Student: The target is the circadian clock protein KaiB from Persicimonas caeni: MSVNVNSASDVSTSSKNLHVAGDTPAGTRPMNKPSDQTLQLRLYVAPNSRASTLARRNLETALDILQPHEADVEVVDVTEHPRRAARDGALVTPLLVRVQPEPRRKVGGTLEDQKSLLAVLSGLS

The starting minibinder is: SEEEEERAVENFVRTVEKDPNLRKEVKKLGITEEELKGIAKQAYAQYGIGEEELKKIFADLNQFRFFLIVLKFVLREEEEERRRRRRR

Predicted structure:
């Protein structure tokens, strides 16, 4: 019969077209977020500090070697963000904090021991 | 323990008072004697700062200055927060 009127029912049936299961068939569900596997780092630094400059450079070098699929790296100036520094116990800088993967790890100093740094960044220690 | 905390605070303050360079940094930052004790207490009790980390902090004036900056900010911010809550 004139179910065609119902096709004009674009409105209501449009919402029923929302059963458009087809919109995401298989809905290749967006893969779970990389956040589950992300390397998350904070490097606490101080301004005008050679040690902080060296730590930053050494971290960058280690990341270039490791080539992590996804990394979230944040450089935090303790004089601009003293509350964040206090929360992570960054009372001596430079301090690298691996927030992810668990467990949290902290590495102080200039990060010149590349083998130790790579072990921390890769989760081996 | 409270006794270990008291000793740690006393040792910290004494170390600063005996070293003119450390005293100068405290003065530059406008830190009062009472605040210095509070900083020492907080470092020990809240952050677990022990003798090894204190050695590093005292040995490098830049480290000492930044250590003071962070804890001074935290102490004063906590006092402001308490005052705001009391005014409610």

Tutor: All structures and binding effects here are computed predictions, not measurements.

Student: Binder Glu77 forms a salt bridge with target Arg83. What does E77L do?

Tutor: Computed binding goes down sharply, and the binder has no reliable placement. Leucine cannot pair with arginine's charge, which likely explains the loss.

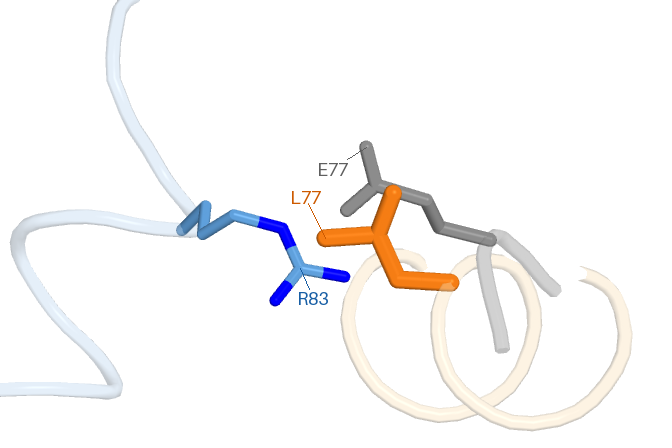
E77L overlaid on the earlier pose near Arg83, with the old side chain gray, the new one orange and the target blue. Dashes in these pictures mark polar contacts in a single prediction; the text follows the consensus of the predictions, so the two can differ.

Student: And Y47H? Binder Tyr47 rests against target Ala86, Gly89 and Leu91.

Tutor: Computed binding goes down, leaving the pose uncertain. The smaller, more polar histidine probably covers this nonpolar patch less well.

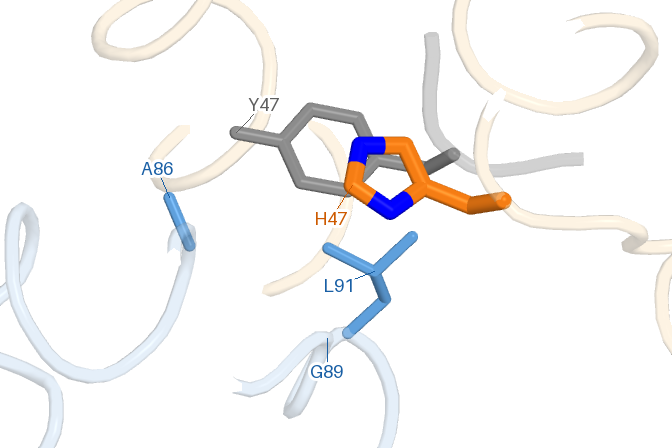
Y47H with target Ala86, Gly89 and Leu91.

Student: In I69L+V70W, binder Ile69 starts out grazing target Thr79, while Val70 meets target Pro82, Ala85, Ala86 and Leu91. What happens?

Tutor: Computed binding goes far down, with no convincing pose. Tryptophan may be too bulky for valine's niche, but this variant cannot separate the changes.

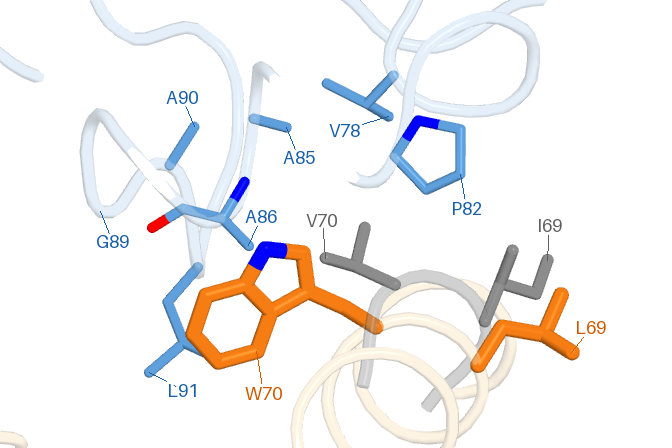
I69L+V70W amid target Pro82, Ala85, Ala86 and Leu91.

Student: What about Q63K? Binder Gln63 touches target Val92 and hydrogen-bonds to the backbone of target Thr93.

Tutor: It sends computed binding steeply down, and no dependable pose emerges. Lysine plausibly fails to reproduce the neutral amide's fit against the backbone.

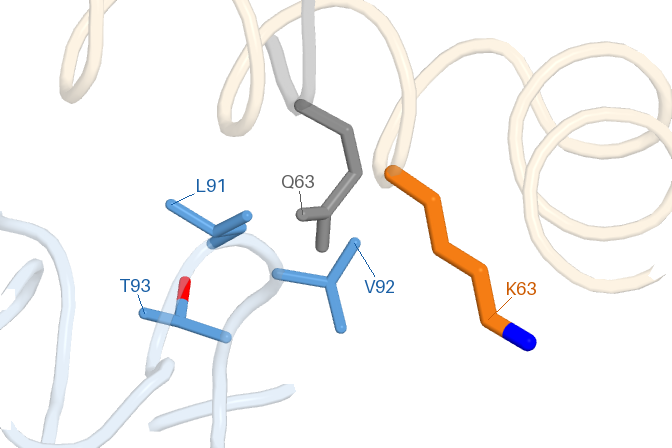
Q63K beside target Leu91, Val92 and Thr93.

Student: Binder Ile57 contacts target Val92, and binder Phe66 lies against target Ala46, Pro47 and Thr79. How does I57F+F66V fare?

Tutor: Computed binding goes up, so this variant replaces the starting design as the reference. Phe57 keeps the Val92 contact, Val66 meets target Val78, and binder Ile69 settles onto target Thr79. Binder Tyr47 and Phe67 lose their packing against target Ala86 and Leu91, respectively. A smaller residue at 66 may let its helix sit better, though neither change is tested alone.

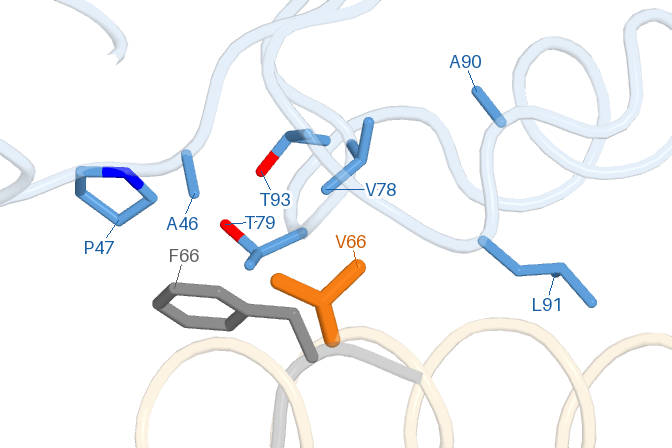
F66V with target Ala46, Pro47, Val78 and Thr79.

Student: Binder Leu71 leans on target Leu91. Does L71I matter?

Tutor: Yes, computed binding goes down. Ile71 still reaches Leu91, so the contacts don't explain it; branching nearer the backbone may suit this helical position less well.

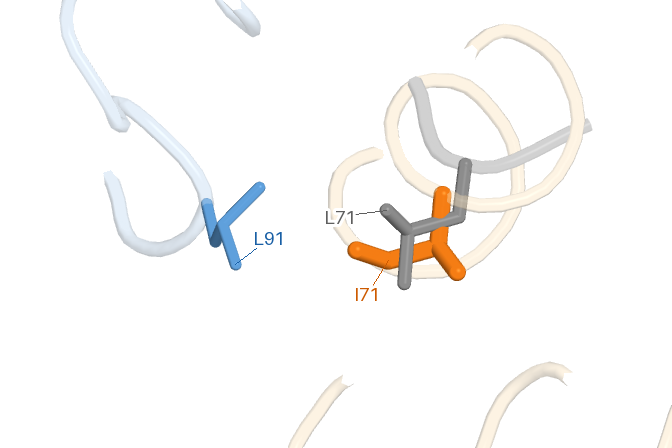
L71I next to target Leu91.

Student: What of F57N+Q63E? Binder Phe57 touches target Val92, and binder Gln63 bonds to the backbone of target Thr93.

Tutor: Computed binding goes down heavily. Yet Asn57 still touches Val92, and Glu63 keeps the backbone bond while adding packing and hydrogen bonding with Thr93. Stripping water from a polar or charged group may cost more than these contacts repay, and either change could be responsible.

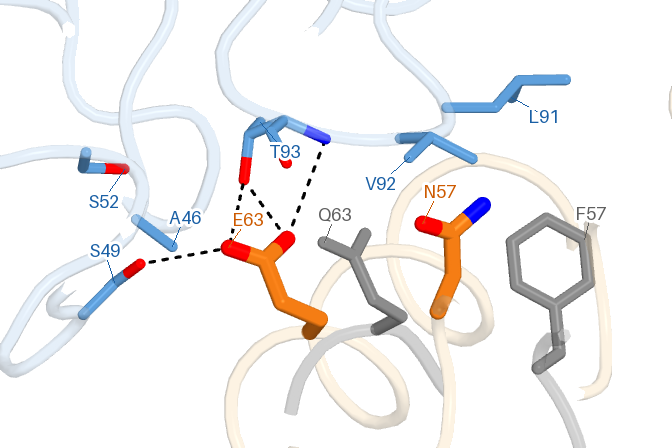
F57N+Q63E near target Leu91, Val92 and Thr93.

Student: And I69R+F73Y? Binder Ile69 sits on target Thr79, and binder Phe73 on target Pro82 and Arg83.

Tutor: The pair drives computed binding far down, without a trustworthy pose. Arg69 might be repelled by target Arg83, or tyrosine's hydroxyl might fit poorly; their effects cannot be separated.

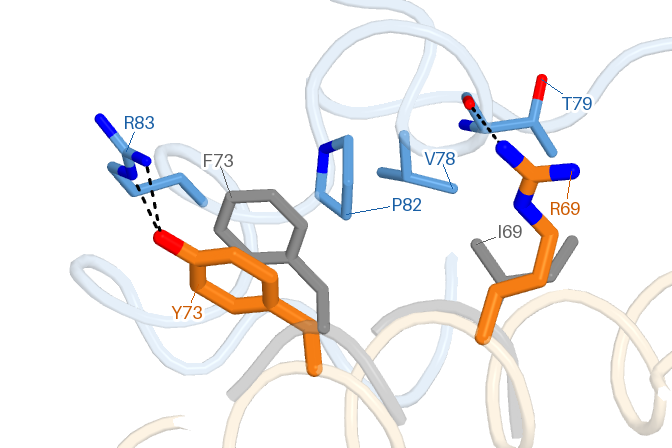
I69R+F73Y with target Thr79, Pro82 and Arg83.

Student: Binder Phe67 now only brushes target Leu91. What follows from F67L?

Tutor: Computed binding goes up, and Leu67 joins the reference. It nestles against target Leu91, which binder Val66 now reaches too. Leucine probably fits around that side chain more snugly than a rigid ring does.

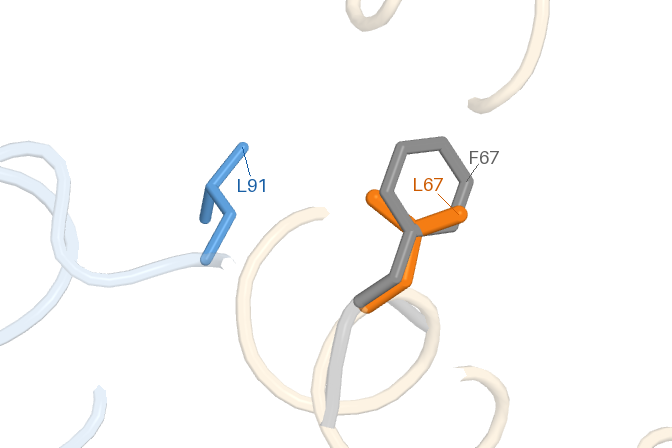
F67L beside target Leu91.

Student: With binder Val66 against target Val78 and Leu91, what does V66N do?

Tutor: Computed binding goes down a long way. Asn66 keeps Val78 but loses Leu91, and a polar amide seems a poor match for these hydrophobic neighbors.

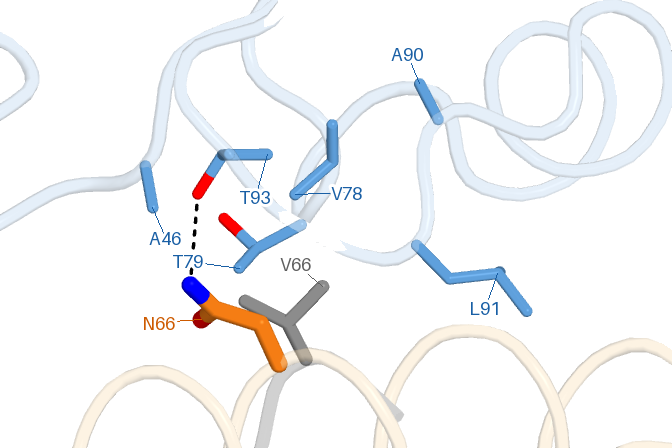
V66N with target Val78 and Leu91.

Student: How about V70I? Binder Val70 currently contacts target Ala86 and Leu91.

Tutor: Computed binding holds about level, so the reference keeps valine. Ile70 adds target Pro82 and Ala85 to those contacts, while binder Val66 loses target Leu91. The gain and loss may cancel.

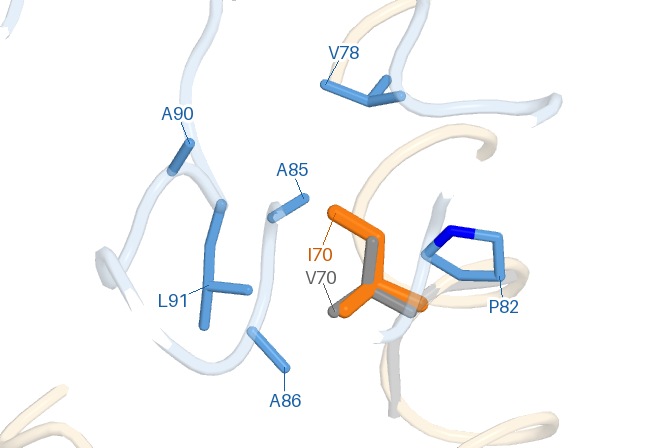
V70I among target Pro82, Ala85, Ala86 and Leu91.

Student: Binder Phe73 covers target Pro82 and Arg83. What happens with F73L?

Tutor: Computed binding goes sharply down. Leu73 retains both partners, and binder Ile69 even gains Pro82, so the contacts leave this loss unexplained.

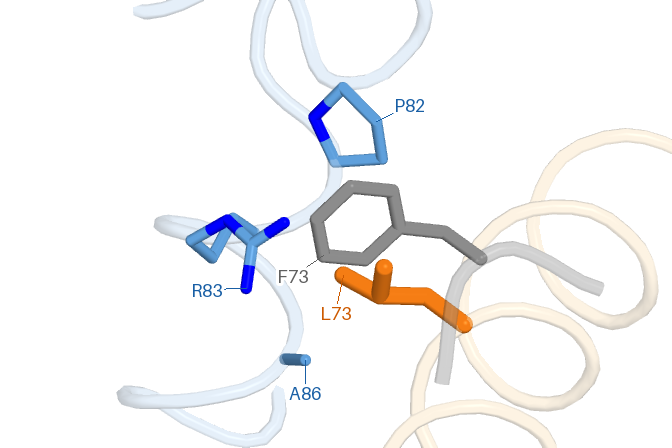
F73L near target Pro82, Arg83 and Ala86.

Student: And E77D, where binder Glu77 pairs with target Arg83?

Tutor: That takes computed binding down, although the salt bridge survives. The shorter aspartate may reach arginine with less favorable geometry.

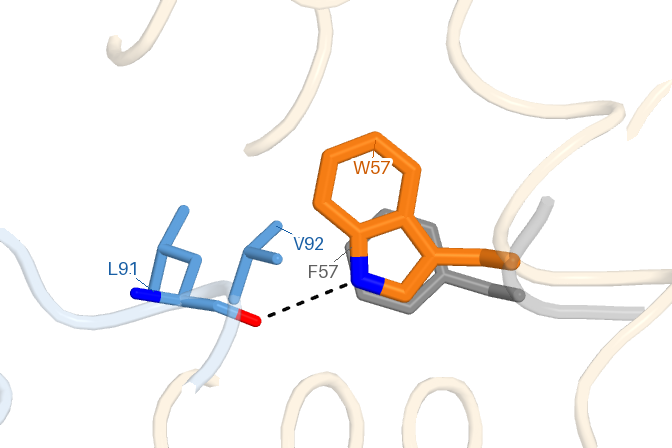
F57W with target Leu91 and Val92.

Student: Taking those two separately, what does F57W do, given that binder Phe57 lies against target Leu91 and Val92?

Tutor: Computed binding goes down steeply. Trp57 keeps both contacts and hydrogen-bonds to the Leu91 backbone, but binder Asn62 loses its bond to the backbone of target Asn48. The larger ring may nudge the binder out of position.

Student: And does E77D, at the binder's salt bridge to target Arg83, enter the reference?

Tutor: No, since computed binding goes down, Glu77 stays. Matching the charge alone appears insufficient.

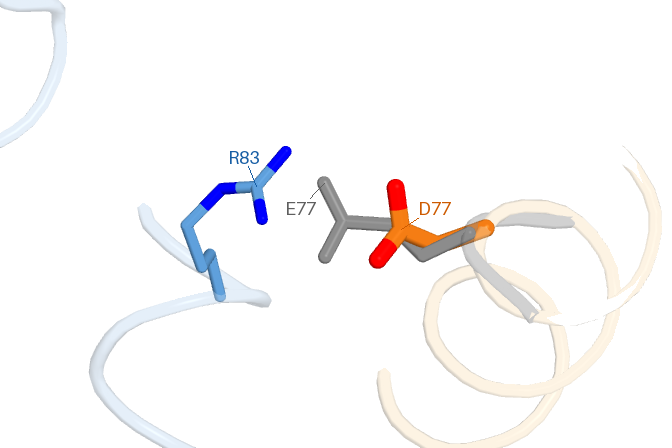
E77D facing target Arg83.

Student: Binder Ile69 touches target Thr79. What does I69L do alone?

Tutor: Computed binding goes down, even though Leu69 reaches both Thr79 and target Pro82. Isoleucine's shape may fit better, but the contacts don't show why.

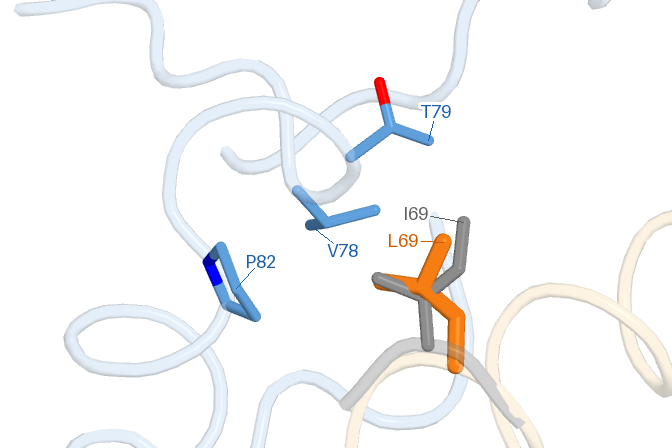
I69L with target Val78, Thr79 and Pro82.

Student: What about N62G? Binder Asn62 hydrogen-bonds to the backbone of target Asn48.

Tutor: Computed binding is essentially unchanged, and the reference keeps Asn62. Glycine makes no lasting target contact, which suggests that this bond contributes little overall.

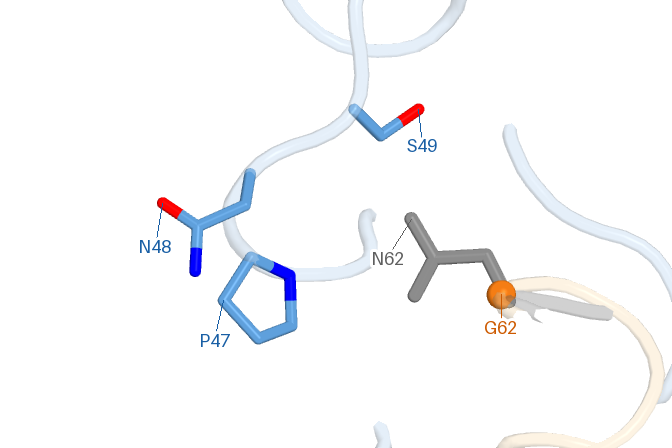
N62G beside target Pro47, Asn48 and Ser49.

Student: Binder Gln63 also bonds to the target backbone, at Thr93. How does Q63H fare?

Tutor: Here computed binding goes far down. His63 only skims target Leu91, Val92 and Thr93, and binder Asn62 loses its bond to target Asn48. The ring probably cannot put a bonding group where glutamine does.

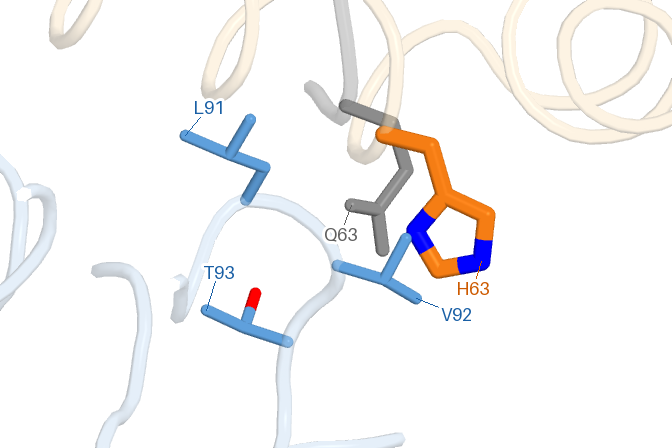
Q63H near target Leu91, Val92 and Thr93.

Student: F57I restores the starting residue where binder Phe57 meets target Leu91 and Val92. What results?

Tutor: Computed binding goes up, making this the reference. Ile57 touches only Val92, so a compact hydrophobic fit may matter more than reach. This also suggests that F66V drove the earlier joint gain.

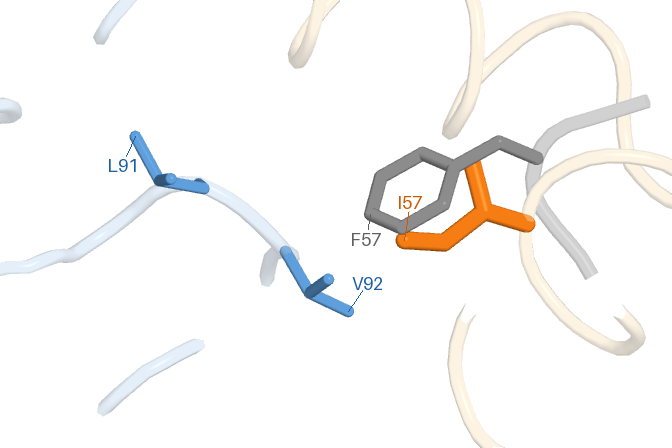
F57I with target Leu91 and Val92.

Student: And F73A, which removes the binder's ring from target Pro82 and Arg83?

Tutor: Computed binding stays about the same, and Phe73 remains. Ala73 touches Pro82, binder Glu77 now also lies against Arg83, and binder Val66 loses target Leu91. Glu77 may compensate for the missing ring in a way that leucine at 73 does not allow, though the reference has also changed since that variant.

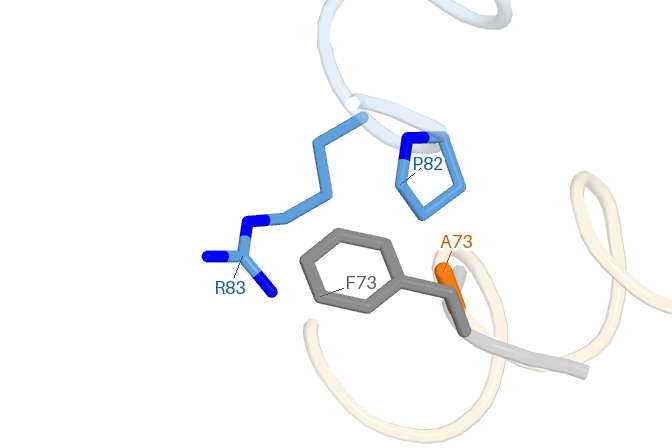
F73A beside target Pro82 and Arg83.

Student: Which design comes out best?

Tutor: The one carrying F66V+F67L, whose computed binding is far above that of the start: SEEEEERAVENFVRTVEKDPNLRKEVKKLGITEEELKGIAKQAYAQYGIGEEELKKIFADLNQFRVLLIVLKFVLREEEEERRRRRRR

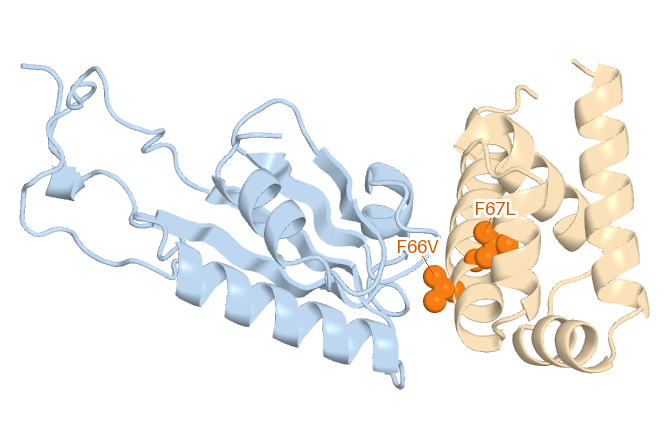
The final complex, with the target pale blue, the binder pale orange and side chains that differ from the start as orange spheres.

Student: What does this target want from a binder?

Tutor: The predictions favor close hydrophobic packing around target Leu91, supplied by binder Tyr47, Ile49, Val66, Leu67, Val70 and Leu71, with binder Ile57 on target Val92 and binder Ile69 on target Thr79. They also favor a neutral glutamine at binder position 63 for the backbone of target Thr93, and a glutamate at 77 for target Arg83.

On the binder, position 62 tolerates glycine, 70 isoleucine, and 73 alanine but not leucine. The predictions argue against a polar residue at 66, histidine at 47 or 63, lysine at 63, and tryptophan at 57 and possibly 70. Even exchanging leucine and isoleucine at 69 or 71 lowers computed binding, so shape appears to matter more than added contacts.